The target was a DUF2489 domain-containing protein from Chloroflexota.

Target sequence: MTDHILKEIEKIGGWAEELIHKTQDMQQDDAQQVYAAAEELYHVWQTILNTEQLTPDEAIQAMKELRRPLNTISGFTHPHVVSQYENIPDDIQKLYQRIQSSSARLVNEMMDALGI

Starting minibinder sequence: NIEKLREILRRIEESPDEDPEEVFTKLLRLKIAVKKELRRVKDSGDGDEEEIEELRELLARVERLLRQFFEYESYQIRERVKRRSQRKRRRRRR

The two are predicted to dock like this:
């Protein structure tokens, strides 16, 4: 569902904004990159929604444009990156887990929505 | 047919130095083609259950390779963060 995907992207943006407010220094800079990638993902997906019928080649091109912000979100929230930050409180750890889980689902949901 | 689709995947797997963007494009095209063939075989009414299973396995292989492209970009971010953290530790230990 296209509306469901936009709402899920909005949740990632919200969780990234919480991370920005609750972190400092390099961790906060990384969270800002997640937030910016979520904004990019939202805008790219919105543009796709304005096109009601995509050819297979157009769907492939759309997925290629979505890949970069998706990878930024999943990359900065990957457990190996998060483990580099010391002494993360449980509430912040849960934010990273929610973003990581949601971005993984988005990949599959976006491919399904694009007919890939 | 399934043999043509398998050959396409084999060529992708045997070309590890190809531009990752081109490989990603080829894998997406292959996924679409495999799903189309799977639907055709299912809709024929006489679909061989063994052929359907072989196409599902092929689809799973293509999907696994596509997942690796998301893992590859995450690896680049992880390495950048790792190098940044190592520089910070060296400055603290002077």
């Amino acid at each position: 569902m296209t509306d469901h995907i936009l709402k899920e992207i909005e949740k990632i943006g919200g969780w990234a904004e919480e991370l920005i407010h609750k972190t400092q220094d390099m961790q906060q800079d990384d969270a800002q990159q997640v937030y910016a990638a979520a904004e990019e993902l939202y805008h790219v997906w919105q543009t796709i929604l304005n096109t009601e019928q995509l050819t297979p080649d157009e769907a492939i091109q759309a997925m290629k444009e979505l890949r970069r912000p998706l990878n930024t979100i999943s990359g900065f929230t990957h457990p190996h990156v998060v483990s580099q930050y010391e002494n993360i409180p449980d509430d912040i750890q849960k934010l990273y887990q929610r973003i990581q889980s949601s971005s993984a689902r988005l990949v599959n949901e976006m491919m399904d929505a694009l007919g890939i | 047919n399934i043999e043509k689709l398998r050959e396409i995947l084999r060529r992708i797997e045997e070309s590890p130095d190809e531009d990752p963007e081109e490989v990603f494009t080829k894998l997406l095209r292959l996924k679409i083609a495999v799903k189309k063939e799977l639907r055709r075989v299912k809709d024929s009414g006489d679909g061989d259950e063994e052929e359907i299973e072989e196409l599902r396995e092929l689809l799973a292989r293509v999907e696994r390779l596509l997942r690796q492209f998301f893992e590859y970009e995450s690896y680049q971010i992880r390495e950048r963060v790792k190098r940044r953290s190592q520089r910070k530790r060296r400055r603290r230990r002077r």

All structures and binding effects described here were predicted by computation, not measured in a laboratory.

The first step, K82→E, left predicted binding essentially unchanged. K82, on the binder's third helix, had no consistent contact with the target, and glutamate only grazed target Q84. Reversing a charge probably mattered little at so peripheral a site. The starting design remained the baseline.

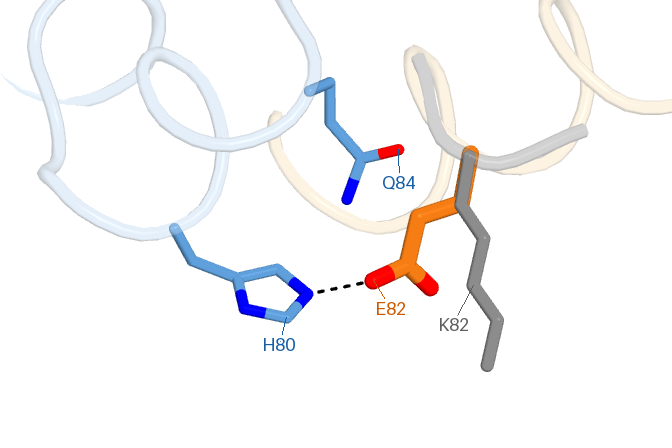
Binder K82→E near target H80 and Q84, with the old side chain in gray, the new one in orange and target residues in blue. Each close-up shows one of several predicted models, with close polar atoms joined by dashes; the text follows the consensus of the predictions, so the two can differ.

F70→M also made little difference to predicted binding and was not kept. The phenylalanine, on helix 3, had rested against target R67, N71, V107 and M111, whereas methionine reached only R67. Being sizeable, flexible and nonpolar, methionine may have been an adequate substitute despite the lost contacts.

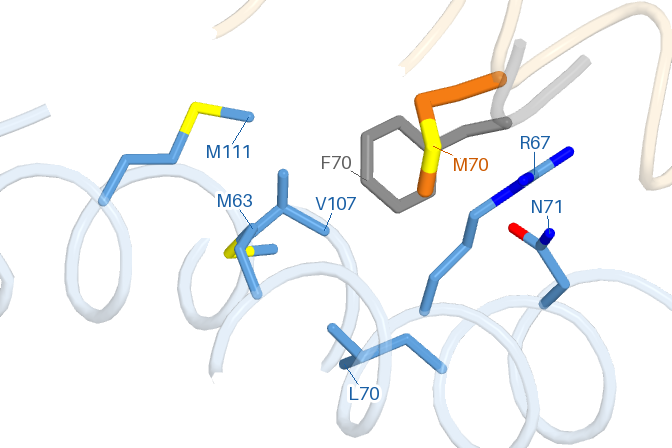
Binder F70→M with target M63, R67, V107 and M111.

With I77→V, predicted binding was stronger, and this design became the baseline. On helix 3, isoleucine had touched target G75 and F76, while valine, one carbon smaller, touched only G75. Binder E21 also lost its salt bridge to target K64. These losses did not explain the gain, though a smaller side chain may have sat more comfortably against the target's helix.

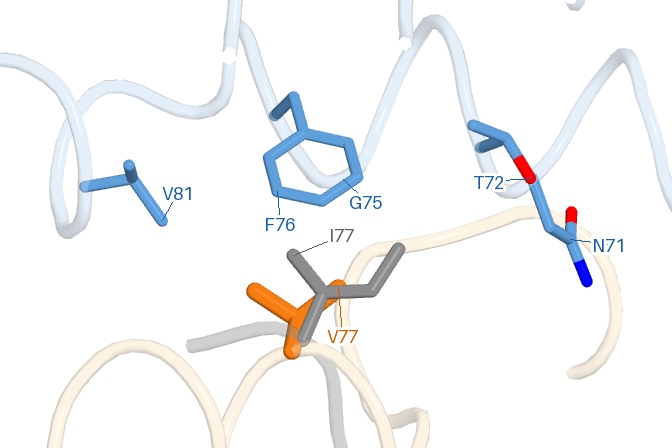
Binder I77→V near target N71, G75 and F76.

F69→Q/R84→M weakened predicted binding, so the baseline stood. Binder F69 had lain against target R67 and made backbone hydrogen bonds with R67 and N71; glutamine offered only a hydrogen bond to R67. Farther along helix 3, R84 had touched target M26 and formed a salt bridge with D30, and the uncharged methionine did neither. Either mutation could have been responsible.

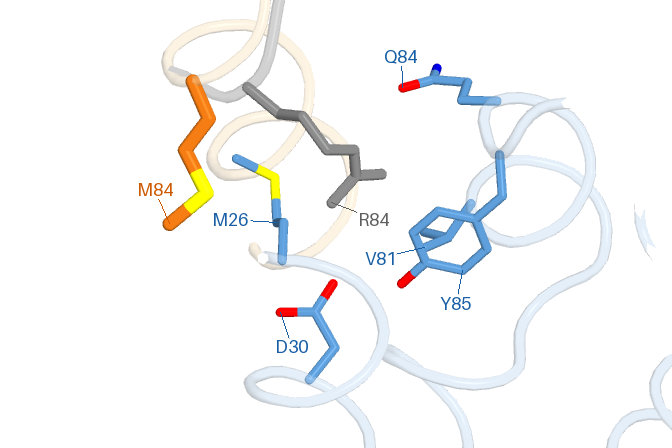
Binder R84→M near target M26 and D30.

After L28→T/F69→E, predicted binding was much weaker. L28, on helix 2, had nestled among target I60, M63 and I116, and the shorter, more polar threonine lost M63. Glutamate at 69 retained a backbone hydrogen bond with target R67 but not the ring's packing. Reduced nonpolar contact was a plausible cause at both sites, and the pair was discarded.

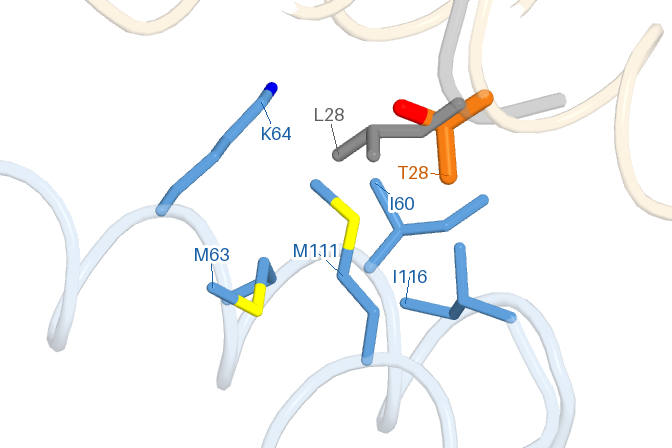
Binder L28→T among target I60, M63 and I116.

The next step, F24→W/F69→D, gave weaker predicted binding and was dropped. On helix 2, F24 had fitted against target M63, K64 and R67. The bulkier tryptophan kept R67 and reached M111, but left M63 and K64, and binder T25 lost its hydrogen bond to K64. Aspartate at 69 formed a salt bridge with target R67, which was evidently not enough to offset the other changes.

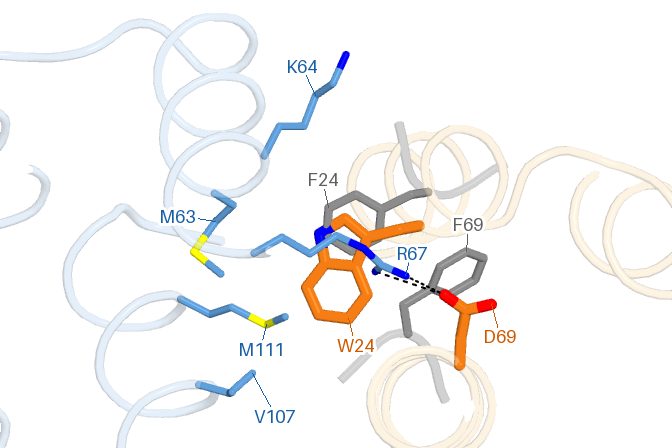
Binder F24→W/F69→D near target M63, K64, R67 and M111.

Predicted binding was weaker with R80→V/K88→Y, leaving the baseline in place. Both sites lay in the later part of helix 3. The long arginine had reached target F76, which valine did not, while tyrosine gained a contact with target M26 that lysine had lacked in the baseline. Binder F69 also lost its backbone hydrogen bonds. The cost could not be assigned to one mutation.

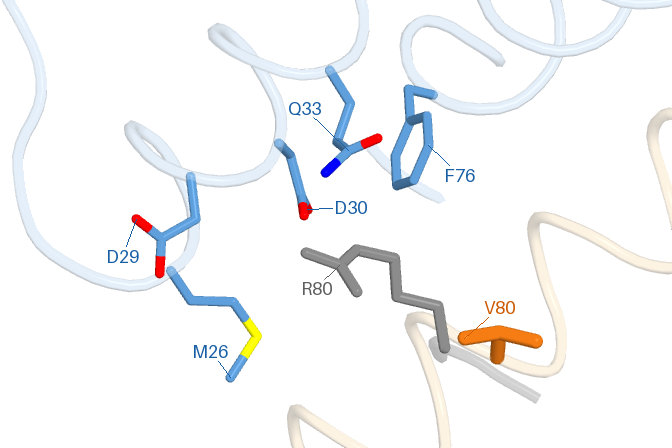
Binder R80→V near target D30 and F76.

R87→F had no appreciable effect on predicted binding and was not adopted. Neither side chain at this helix 3 position engaged the target consistently. Elsewhere, salt bridges came and went, including the loss of the one from binder R84 to target D30, which suggested that these charge pairs were somewhat interchangeable.

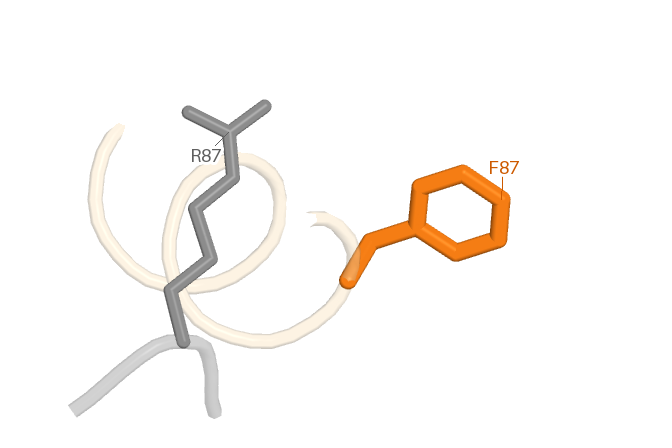
Binder R87→F, with the old binder overlaid on the new pose and no target residue close enough to draw.

F69→Q/F70→V made predicted binding much weaker and was set aside. In the baseline, binder F70 lay in a largely nonpolar patch formed by target M63, R67, L70, V107 and M111. Valine merely brushed N71, and glutamine at 69 hardly met R67. Since the earlier pair containing F69→Q had cost less, valine's failure to fill the patch probably contributed.

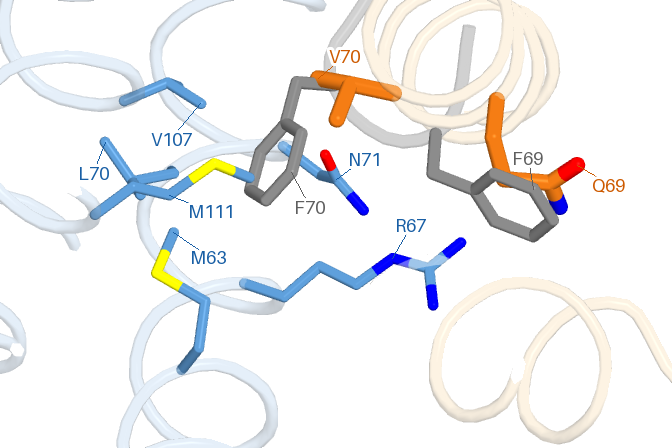
Binder F69→Q/F70→V with target M63, R67, L70, N71, V107 and M111.

For K31→F/Y72→T, predicted binding was also far weaker, and the baseline held. K31, on helix 2, had touched the target's terminal I116 and hydrogen-bonded to its backbone. Phenylalanine preserved the touch but had no side-chain donor for the bond. On helix 3, Y72 had leaned against target H78, H80 and V81, all of which the small threonine lost. Either loss might have mattered.

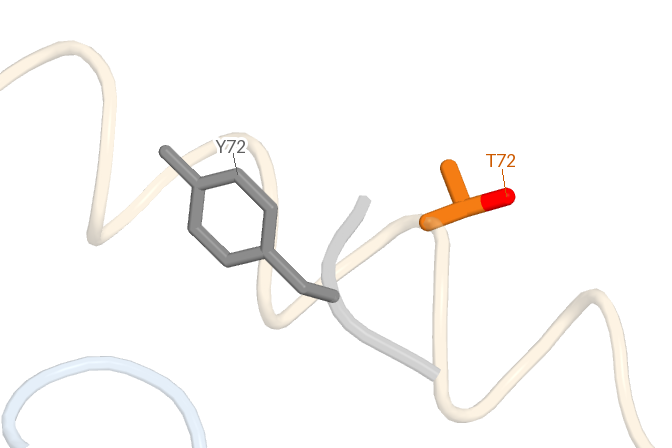
Binder Y72→T, with the old binder overlaid on the new pose and no target residue near enough to show.

L28→Q/F70→D led to much weaker predicted binding and was rejected. The complex could not be modelled with confidence, so no new contacts could be described. Both original side chains had occupied nonpolar surfaces that shared target M63. Burying an amide or a carboxylate without polar partners is costly, which offered a likely explanation.

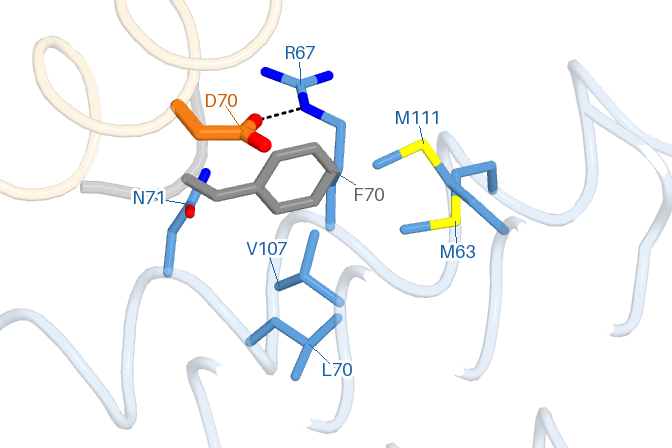
Binder F70→D with target M63, L70, V107 and M111.

With F70→Y/R84→K, predicted binding became much weaker, so neither mutation was retained. The tyrosine hydrogen-bonded to target S74 and the backbone of L70, but gave up M63, R67 and M111, and the binder shifted on the target. Lysine at 84 kept the positive charge yet lost target M26 and D30. The new hydroxyl may have drawn the ring out of place, although its effect was not separated from the lysine's.

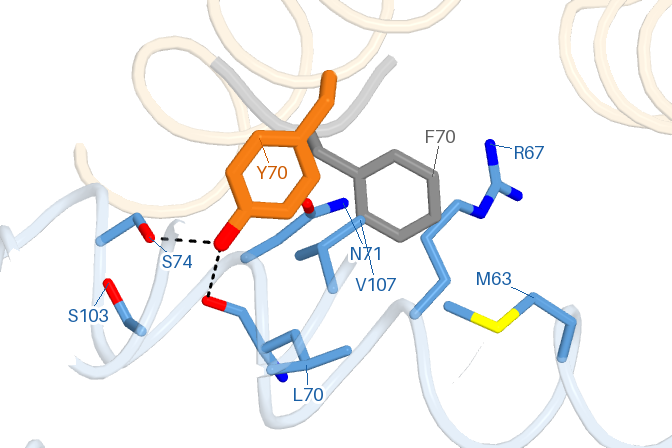
Binder F70→Y near target L70, N71, S74 and V107.

F24→Y/L66→I yielded weaker predicted binding and was not carried forward. Tyrosine stayed against target K64 and R67 but lost M63, as tryptophan had. Position 66, on helix 3, only skimmed target M111 with either side chain, while binder F69 lost its hold on target R67 and N71. A poorer fit at 24 was plausible, but the β-branched isoleucine could also have disturbed the helix.

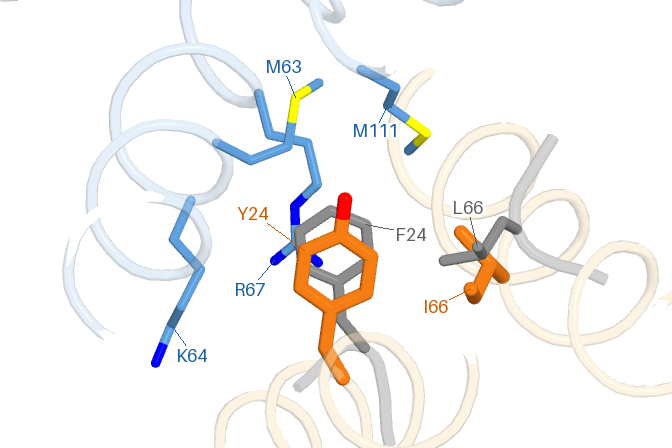
Binder F24→Y/L66→I with target M63, K64, R67 and M111.

R78→A/R87→F made predicted binding stronger and became the new baseline, with V77 retained. Arginine at 78, on helix 3, had lacked a persistent partner, whereas alanine sat against target H78 and H80. Position 87 still lay off the interface. Salt bridges formed from binder E21 to target K64 and from binder E73 to target R67, although F69 lost its backbone hydrogen bonds. Because R87→F alone had been neutral, alanine was the likely source of the gain, perhaps by allowing a closer approach.

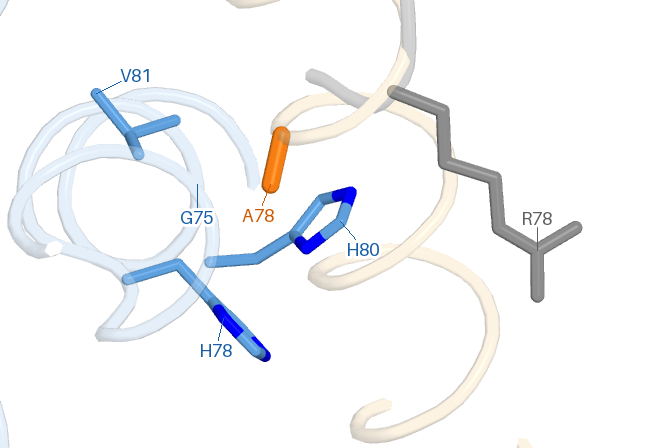
Binder R78→A near target H78, H80 and V81, with the old binder overlaid on the new pose.

On this baseline, K82→E left predicted binding about the same and was not kept. The lysine now touched target H80, while glutamate instead met target Q84 and hydrogen-bonded to it. Binder A78 lost H80 as well. The exchange appeared to be roughly even.

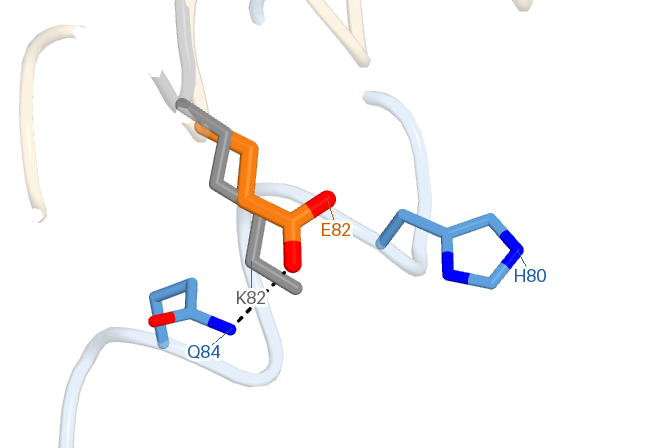
Binder K82→E beside target H80 and Q84.

Nor did K82→H noticeably alter predicted binding. Histidine kept the contact with target H80 and added Q84, and binder Y75 reached target H78. Extra contact along this edge apparently counted for little, and lysine stayed.

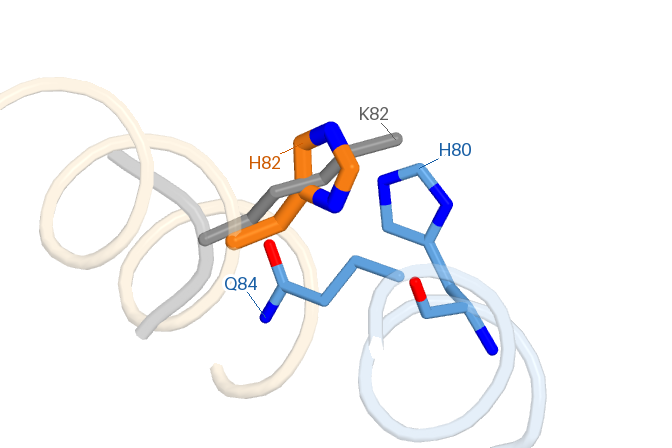
Binder K82→H beside target H80 and Q84.

Predicted binding held level with Y75→R, so the baseline was unchanged. Both side chains at this helix 3 site lay against target H80, although binder A78 lost that contact in the mutant. Arginine's flat guanidinium group may have stood in for the aromatic ring.

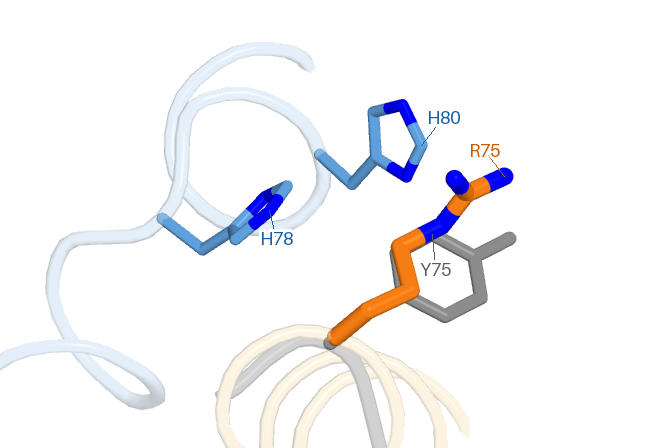
Binder Y75→R near target H78 and H80.

F24→W, this time alone, gave weaker predicted binding and was discarded. Tryptophan held on to target R67 but lost M63 and K64, and the hydrogen bond from binder T25 to K64 again disappeared. Binder F69 also parted from R67. This step isolated the cost of the larger ring, which probably did not fit the space that phenylalanine filled.

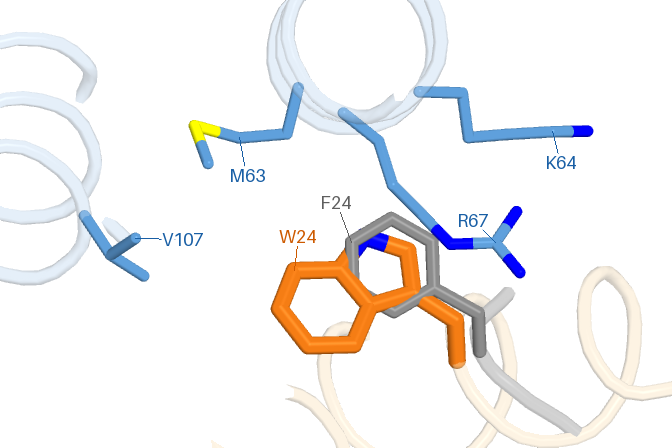
Binder F24→W with target M63, K64 and R67.

S74→A/Y75→R produced no real change in predicted binding and was not adopted. Binder S74, on helix 3, had hydrogen-bonded to both the side chain and backbone of target S74; alanine simply rested against it. Arginine at 75 touched and hydrogen-bonded to target H80. As Y75→R alone had been neutral, the serine's bonds seemed dispensable, at least in this combination.

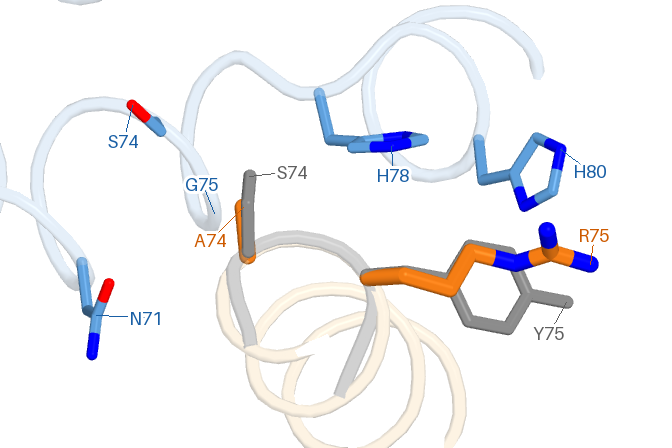
Binder S74→A/Y75→R near target S74, H78 and H80.

The best design overall carried I77→V/R78→A/R87→F. Its predicted binding was stronger than that of the starting design, and its interface was modelled with confidence.

Final sequence: NIEKLREILRRIEESPDEDPEEVFTKLLRLKIAVKKELRRVKDSGDGDEEEIEELRELLARVERLLRQFFEYESYQVAERVKRRSQFKRRRRRR

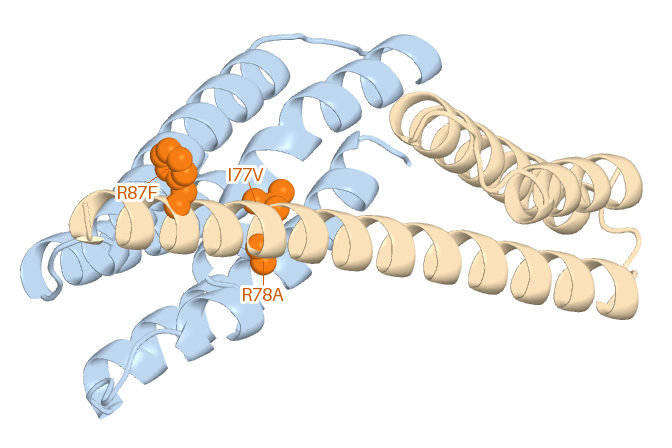
The final complex, with the target in pale blue, the binder in pale orange and side chains that differ from the start as orange spheres.

Taken together, the predictions favored a nonpolar center: binder F24 against target M63, K64 and R67, L28 against I60, M63 and I116, and F70 against V107 and M111. Position 24 preferred phenylalanine to the larger tryptophan, and possibly to tyrosine. Position 70 tolerated methionine in the starting design, but designs with valine, aspartate or tyrosine there, or with a polar residue at 28, had much weaker predicted binding. Those all carried a second mutation, as did the unfavorable replacements of binder K31, F69, Y72, R80 and R84, so the case for keeping each was suggestive rather than settled.

Along the target's stretch from G75 to H80, the predictions favored smaller binder side chains, with valine at 77 and probably alanine at 78. Around the center, the best design placed acidic E21 and E73 opposite target K64 and R67, and lysines 31 and 35 at the backbone of target I116. Binder positions 74, 75, 82 and 87 accepted the substitutions tried. The main things to avoid were extra bulk at the close-fitting sites and trading nonpolar packing for new hydrogen bonds or salt bridges.